Side-chain replacements in a minibinder against the thioesterase YigI

The binder covers an exposed β-strand edge and the neighboring, largely hydrophobic helical surface of YigI, a medium/long-chain acyl-CoA thioesterase from Pseudomonadota. All structures and outcomes here are computed predictions, not laboratory measurements.

Target sequence: MTDLLEFGRSVLATQPFCTLLGIELTRFEPGQAELRLTLKPEHLQQHGFAHGGLVAMMADSAIAYAGGSKLGDSVTLEFKLNMIRPGIGEALIARGEALSVGKTQAVCRCEIYALQDGTEKLVAAGQGTLAVVGRGG

Starting binder, 67 residues: DDKYVIYKLSDRVFFVDYVDKDGNAYLNLFLERDDDGKIYIVMAGIVDLKNKSVTYKRFKPLFGFSQ

Backbone model:
Amino acid sequence: MTDLLEFGRSVLATQPFCTLLGIELTRFEPGQAELRLTLKPEHLQQHGFAHGGLVAMMADSAIAYAGGSKLGDSVTLEFKLNMIRPGIGEALIARGEALSVGKTQAVCRCEIYALQDGTEKLVAAGQGTLAVVGRGG
Amino acid sequence: DDKYVIYKLSDRVFFVDYVDKDGNAYLNLFLERDDDGKIYIVMAGIVDLKNKSVTYKRFKPLFGFSQ
């Protein structure tokens, strides 16, 4: 029997932009997801910290996987991030949690951390809405 | 007077930041080029510099190609 994490990783592998960026799924449980992005020079903006677009993509993915674990095929409709610290470190870690799950939508929160020398510092926090994709029309 | 900065991640995926005269981004666009070479907005983020927040919306091809 394939565990849920293996299934989530198989879904992630079908998403070219996540594969291009190097985003990895490190935890996938009902209503919860954790993703990691090892930071490379191409991920950094001119001042040496992670590009804001990457932080946003990590947040989007954390929401989509946390809520998607309950809803199945779904898409993040919107989210808001509060930016707290620059993303400086070896990796970004994104954690998502479903707060409320209905038939067709879920509300999820997310937190994005920068990992440096075993310490995580909060980079951004947010909340958004995930909705099922129309699967048969 | 609109200014913008493009960050190209690949032939298919790039970000565009629209910036004010001081270089602060006020709108972030995540763009993707499809197989036909057309470019579309995947996500747009409206920046609120005062409150240090960004609100993102996803733009999907509507419209029911999933129908």
């Amino acid at each position: 029997m394939t565990d849920l994490l293996e299934f989530g990783r198989s879904v992630l592998a079908t998403q070219p932009f996540c594969t291009l960026l190097g985003i990895e799924l490190t935890r996938f449980e009902p209503g919860q997801a954790e993703l990691r992005l090892t930071l490379k020079p191409e991920h950094l903006q001119q001042h040496g910290f992670a590009h804001g677009g990457l932080v946003a993509m990590m947040a989007d993915s954390a929401i989509a996987y946390a809520g998607g674990s309950k809803l199945g095929d779904s898409v993040t409709l919107e989210f808001k991030l509060n930016m707290i610290r620059p993303g400086i470190g070896e990796a970004l870690i994104a954690r998502g949690e479903a707060l409320s799950v209905g038939k067709t939508q879920a509300v999820c929160r997310c937190e994005i951390y920068a990992l440096q020398d075993g310490t995580e510092k909060l980079v951004a926090a947010g909340q958004g809405t995930l909705a099922v994709v129309g699967r048969g029309g | 007077d609109d200014k913008y900065v493009i960050y190209k991640l690949s032939d298919r995926v790039f970000f565009v930041d629209y910036v004010d005269k001081d270089g602060n981004a006020y709108l972030n666009l995540f763009l993707e080029r499809d197989d036909d070479g057309k470019i579309y907005i995947v996500m747009a983020g409206i920046v609120d510099l005062k409150n240090k927040s960004v609100t993102y919306k996803r733009f999907k091809p509507l419209f029911g190609f999933s129908q």

Binder strand 5 pairs with the target strand through backbone hydrogen bonds from K52, V54, Y56 and R58 to target M83, L81, F79 and L77, respectively. Binder R58 also forms a salt bridge with target D60, while binder F15 and F30 rest on target M57. Each mutant is built on and compared with the incumbent, the best design so far. Residues belong to the binder unless marked as the target's.

Mutant 1. F15Q, Y56F and R58I together rank worse than the starting design. They remove an aromatic ring from target L54 and M57, a hydroxyl from the ring on target F79, and the charge paired with target D60. The mutant cannot be placed reliably, and any of these losses might be responsible.

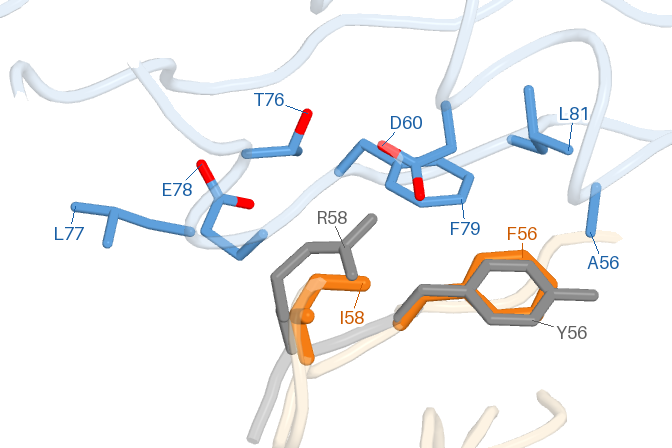
Y56F and R58I near target A56, D60, L77 and F79, with old side chains gray, new ones orange and target residues blue. Throughout, dashed lines are the polar contacts of just the one model drawn; the discussion ignores those that don't recur across predictions.

Mutant 2. F15W with S53Y ranks far lower, leaving the starting design in place. F15 lies against target H51, G53, L54 and M57, and S53 against target N82. Both replacements add bulk and may crowd these sites, although the new binding geometry is too uncertain to confirm this.

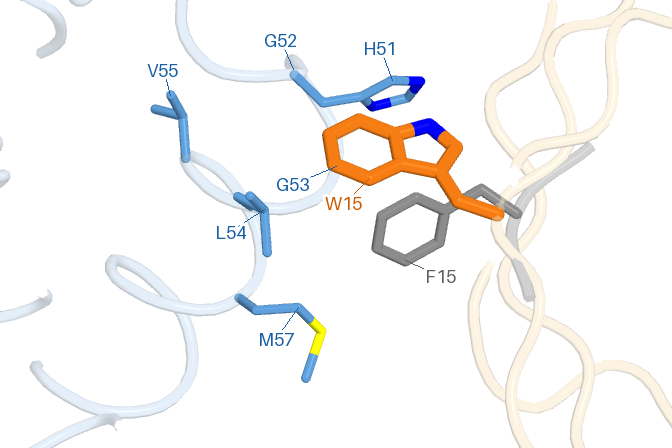
F15W, overlaid on the incumbent's pose, beside target H51, G53, L54 and M57.

Mutant 3. L9I, V13Y and K52N are predicted to stabilize the complex, and all are carried forward. Whereas L9 only grazes the target, I9 packs against target F17. Y13 also reaches that ring while keeping valine's contact with target L20, and N52 preserves the backbone bond to target M83. Elsewhere, M43 gains target M57 and R58 packs against target L77, while S10 leaves target L20. Better coverage of hydrophobic surface plausibly explains the gain.

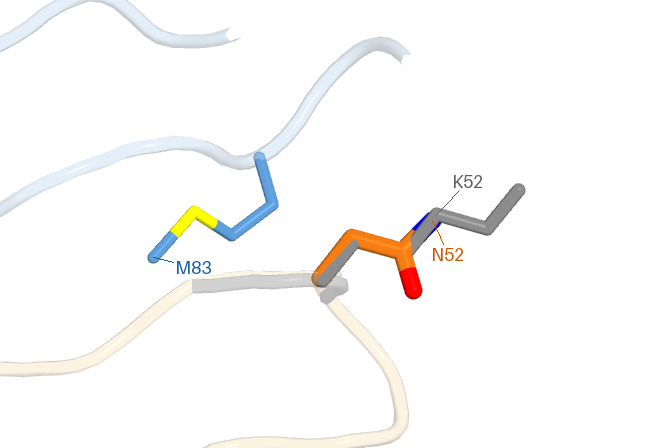
K52N beside target M83.

Mutant 4. D17L with V42I ranks higher and becomes the incumbent. D17 brushes target H51, but neither L17 nor either side chain at position 42 holds a lasting target contact. Y13 even loses its packing on target F17 and L20, and Y7 a hydrogen bond to the backbone of target E42. The contacts do not explain the gain, which might come from steadier binder strands.

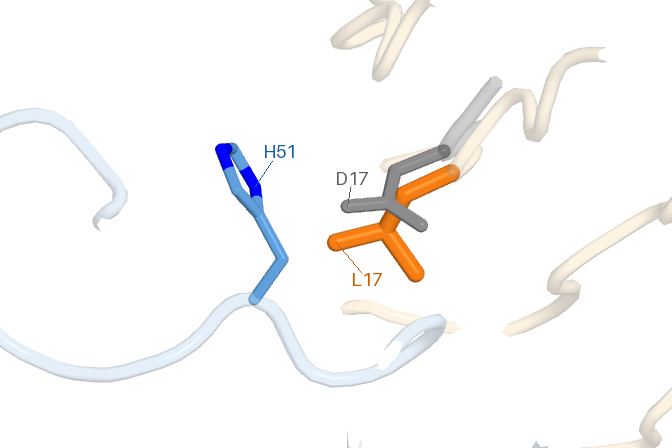
D17L near target H51.

Mutant 5. N51E with F65V is predicted to be severely damaging. N51 only skims target N82, but F65 nestles among target V11, F28, A64, Y65, G68 and G72 and shares a backbone hydrogen bond with target S74. No dependable arrangement emerges for the mutant. Valine is probably too small for that pocket, though the added charge may also matter.

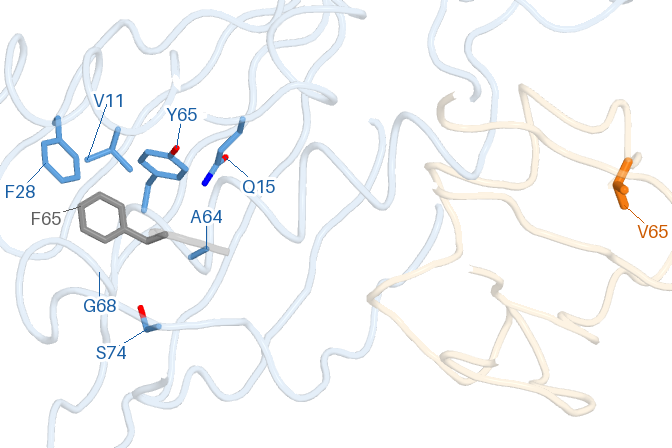
F65V, superposed on the incumbent's pose, among target V11, F28, A64, Y65 and G68.

Mutant 6. F30G and N52S rank far worse. F30 covers target M57, and N52 pairs with target M83 through backbone atoms that serine also has. The mutant's placement is unresolved, but glycine is the likelier cause, since it removes a hydrophobic ring and tends to weaken strands.

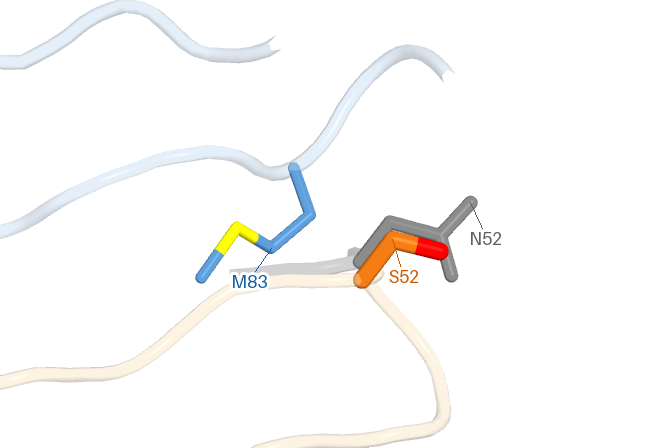
N52S next to target M83.

Mutant 7. I9L with P61D is predicted to destabilize the complex greatly. The packing of I9 on target F17 and L20, and of P61 on target V75, gives way to glancing contacts. Further along, G64 and F65 lose their backbone hydrogen bonds to target Q15 and S74. Proline's rigidity may help position this loop, and aspartate is a poor partner for valine, but neither replacement is tested alone.

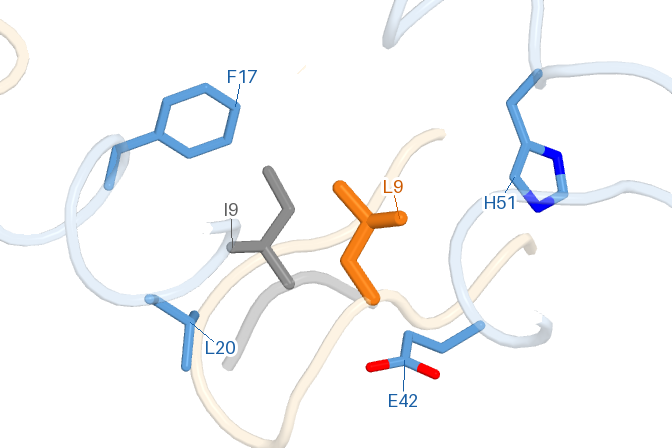
I9L with target F17, L20, E42 and H51.

Mutant 8. The combination of Y56Q, K57N and S66T ranks far lower. Y56 lies on target A56 and F79, whereas K57 and S66 make only marginal contacts. The new contacts cannot be read with confidence, but glutamine would be a poor substitute for a ring on this nonpolar patch.

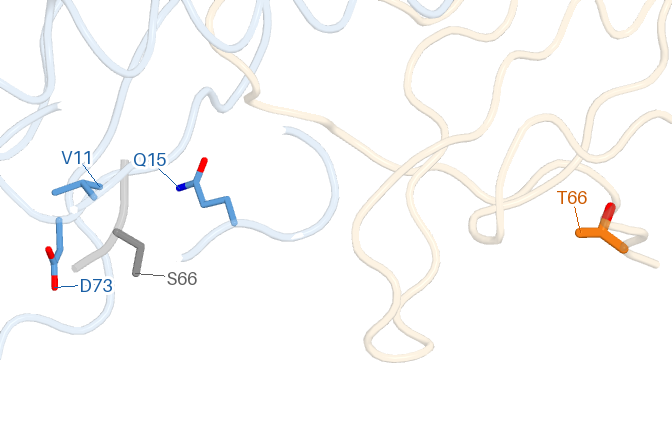
S66T, overlaid on the incumbent's pose, near target V11, Q15 and D73.

Mutant 9. F15A, Y56M and F63H are predicted to be highly damaging. The original rings meet target G53 and M57, target A56 and F79, and target F17, respectively. Making them smaller, more flexible or more polar all at once probably removes too much packing, and no clear binding mode remains.

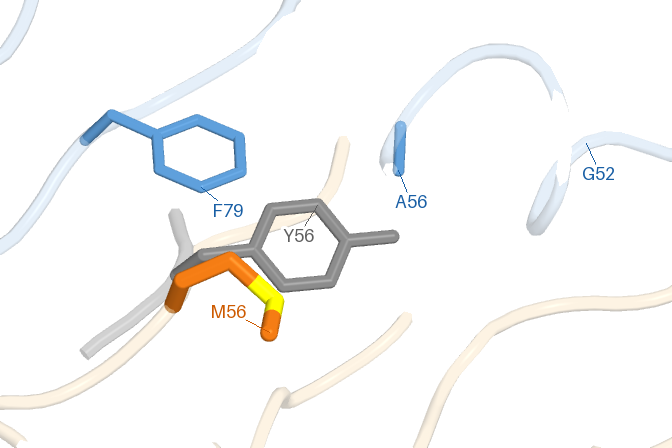
Y56M beside target G52, A56 and F79.

Mutant 10. With F15M and V54P, the design ranks far worse. Proline lacks the amide hydrogen used in strand pairing, so it would likely disturb the bonding of position 54 to target L81. Methionine also gives up the flat face that F15 presents to target G53 and M57. Both explanations are inferences, since the mutant has no well-defined position.

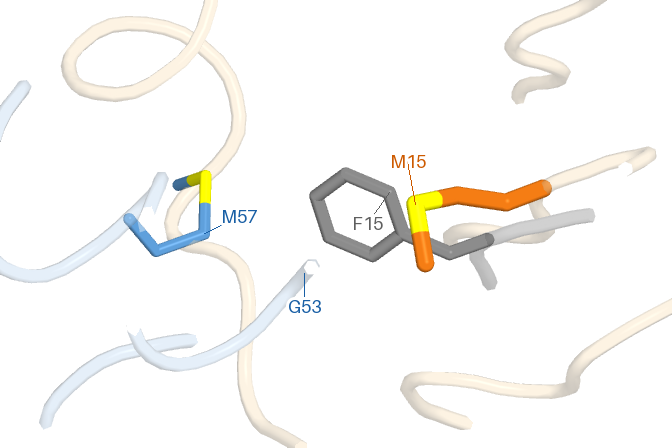
F15M, superposed on the incumbent's pose, against target G53 and M57.

Mutant 11. F30Y, R58A and L62F rank lower. Y30 keeps target M57, adds target F17 and hydrogen-bonds to the backbone of target G53. F62 reaches target P16 and F17, whereas leucine only grazes target V75. A58 retains strand pairing but loses the salt bridge to target D60 and the hydrogen bond to target T76, and F15 leaves target M57. These losses appear to outweigh the added packing.

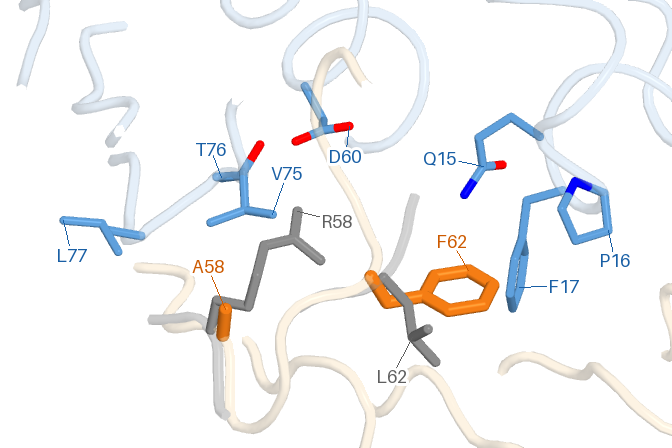
R58A and L62F with target P16, F17, D60, T76 and L77.

Mutant 12. I9F with R58K is predicted to destabilize the complex. F9 keeps target F17 but not target L20. K58 preserves the salt bridge to target D60, yet loses packing on target V75 and L77 and the hydrogen bond to the backbone of target T76. F15 again leaves target M57. Arginine's broad guanidinium group may therefore supply more than charge.

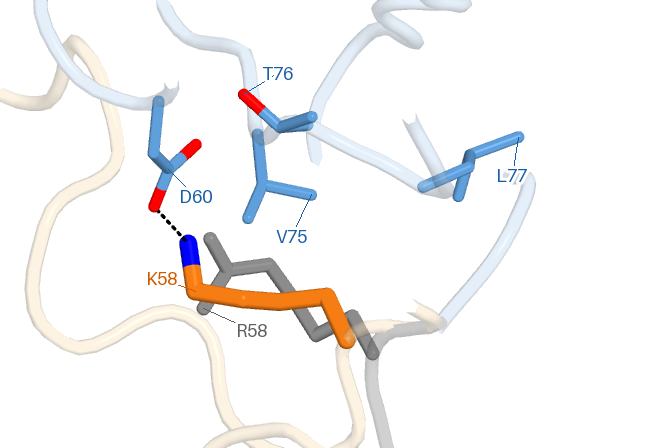
R58K among target D60, V75, T76 and L77.

Mutant 13. I9E, F15D and Q67H rank far lower. Carboxylates replace the nonpolar groups on target F17, L20 and M57, and histidine replaces the glutamine on target F7 and V11. The modelled complex is unreliable, but the cost of burying two negative charges is a likely reason.

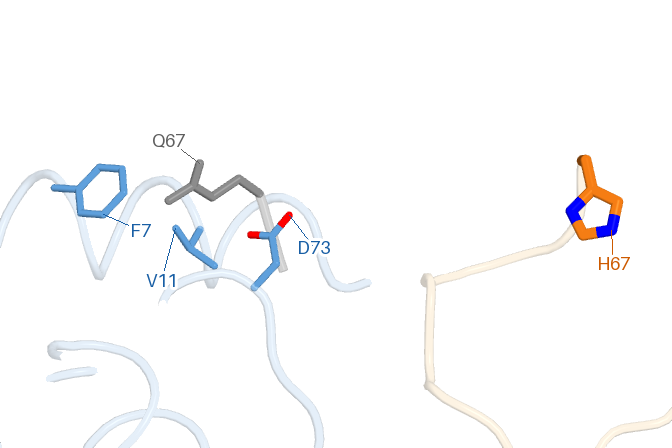
Q67H, overlaid on the incumbent's pose, near target F7, V11 and D73.

Mutant 14. F30Y, N51F and P61I are predicted to be strongly damaging. In the incumbent, F30 meets target M57, P61 meets target V75, and N51 brushes target N82. The mutant finds no convincing placement. Because mutant 11 still docks with Y30, suspicion falls on the two loop replacements or on the combination.

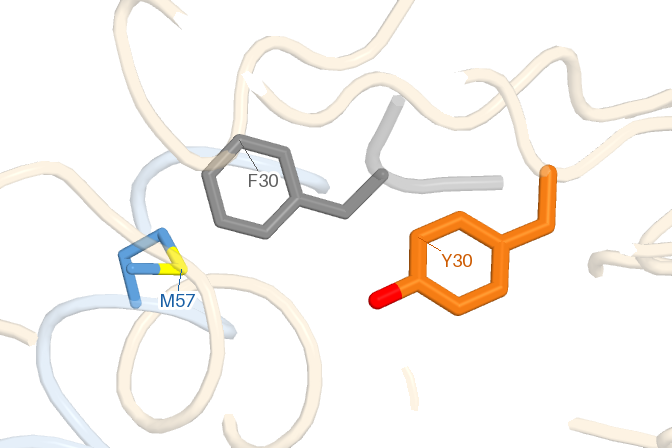
F30Y, superposed on the incumbent's pose, beside target M57.

Mutant 15. Y7Q with S53Q ranks worse. Q7 keeps target H51 and Q53 keeps target K80 and N82, and they add hydrogen bonds to target H51 and K80, respectively. However, tyrosine's packing on target L54 disappears. The new bonds must compete with water and may not repay that hydrophobic loss.

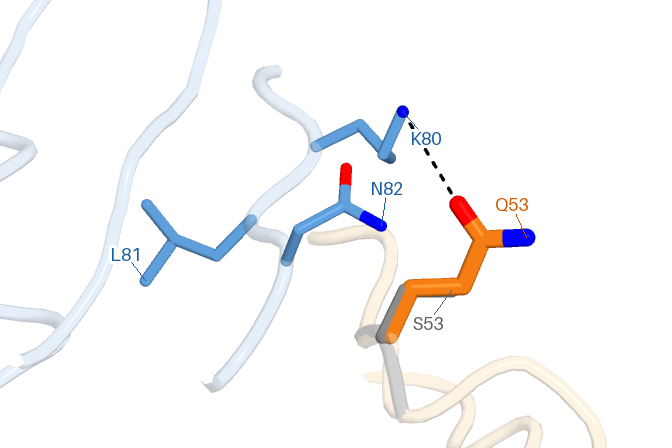
S53Q alongside target K80, L81 and N82.

Mutant 16. Y7H and Q67G rank far worse. H7 stays on target H51 and bonds to the backbone of target E42, but no longer packs against target L54. G67 gives up glutamine's packing on target F7 and V11. Weaker hydrophobic contact at both sites, perhaps with a looser tail, could account for the drop.

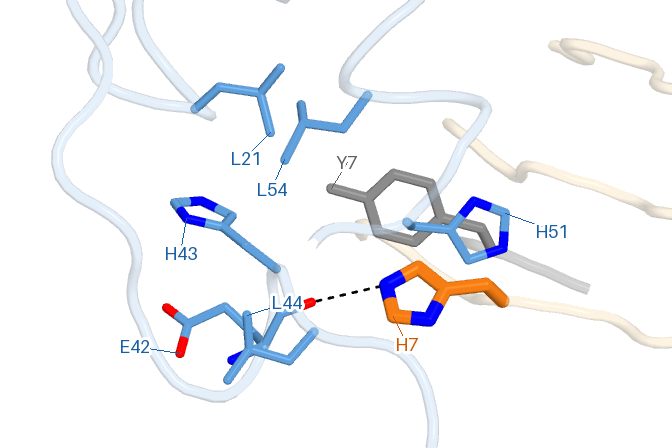
H7 replacing Y7 (Y7H) near target E42, H51 and L54.

Mutant 17. I9M with L62Y is predicted to be damaging. M9 holds target F17 but trades target L20 for L21, and Y62 settles on target P16. Although S10 picks up target L20 and Y13 target F17, F65 loses target A64. These mixed changes offer no clear explanation.

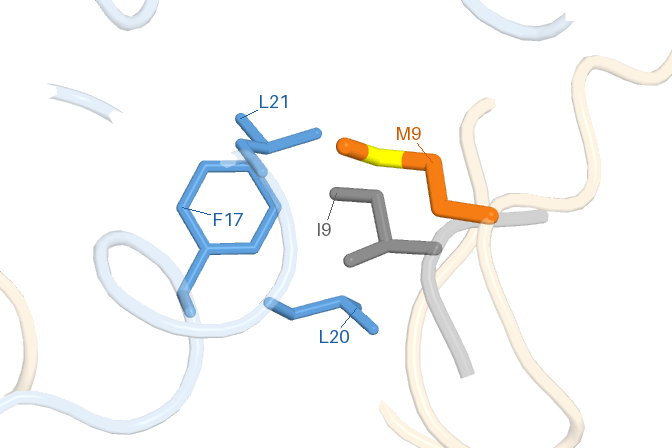
I9M against target F17, L20 and L21.

Mutant 18. S53N, G64Y and Q67L are predicted to destabilize the complex severely. N53 keeps serine's partners, but Y64 exchanges a backbone hydrogen bond to target Q15 for packing on target V133, and L67 leaves target F7 and V11. F65 also loses target A64 and its bond to target S74. Glycine may permit a loop shape that tyrosine cannot easily adopt.

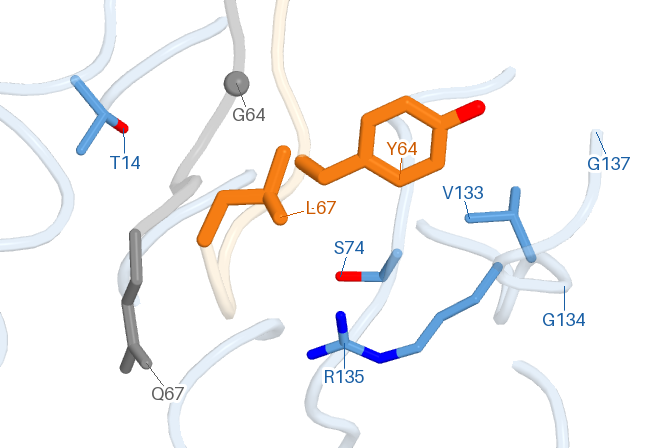
G64Y and Q67L, with the incumbent laid onto the mutant's pose, near target T14, S74 and V133.

Mutant 19. Y7S with N52Y ranks far lower. S7 hydrogen-bonds to target H51 but, like glutamine and histidine here, lacks the packing on target L54. Y52 keeps the backbone bond to target M83 and gains no partner for its ring. Losing Y7 plausibly contributes, though the contacts alone do not explain so large a drop.

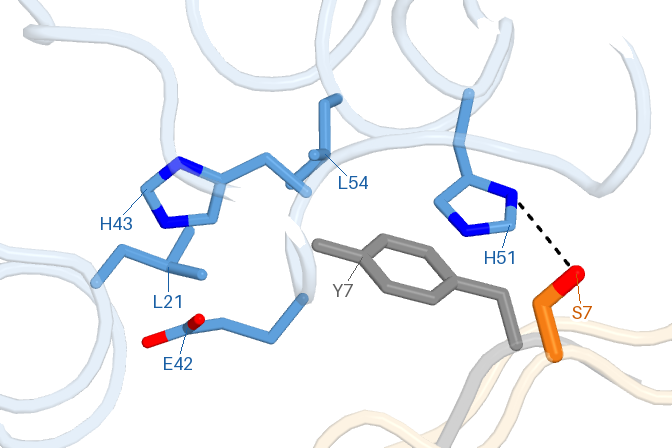
Y7S near target E42, H51 and L54.

The best design overall is mutant 4, which carries L9I, V13Y, D17L, V42I and K52N. It ranks far better than the start, and its interface is predicted with confidence.

Final sequence: DDKYVIYKISDRYFFVLYVDKDGNAYLNLFLERDDDGKIYIIMAGIVDLKNNSVTYKRFKPLFGFSQ

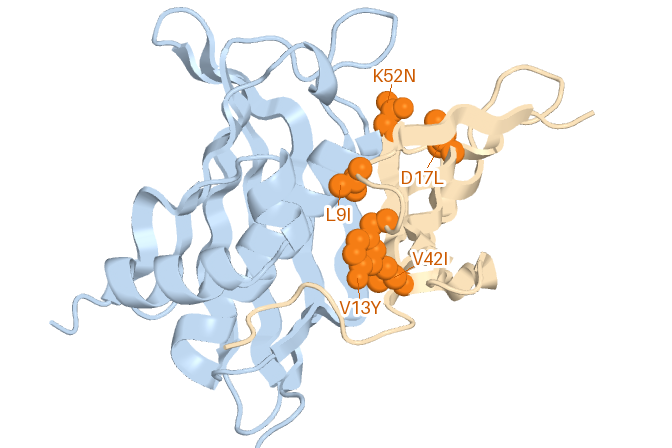
The final complex, with the target pale blue, the binder pale orange and side chains that differ from the start as orange spheres.

The predictions favor a binder that pairs positions 52, 54, 56 and 58 with the target strand from L77 to M83. On that binder strand they favor tyrosine at 56, over target A56 and F79, and arginine at 58, which reaches both target D60 and the backbone of target T76. The helical surface appears to suit closely fitted hydrophobic groups: phenylalanines at 15 and 30 on target M57, tyrosine at 7 on target H51 and L54, and isoleucine at 9 on target F17 and L20. In the C-terminal loop, the favored arrangement seats F65 in its pocket, with P61, G64 and Q67 making supporting contacts. L17 and I42 are favored as a pair despite lacking steady target contacts.

Because every mutant combines replacements, these preferences are inferences. The predictions argue against charge on the hydrophobic patches, proline or glycine within the contacting strands, resizing the anchoring rings, and trading nonpolar packing for extra hydrogen bonds.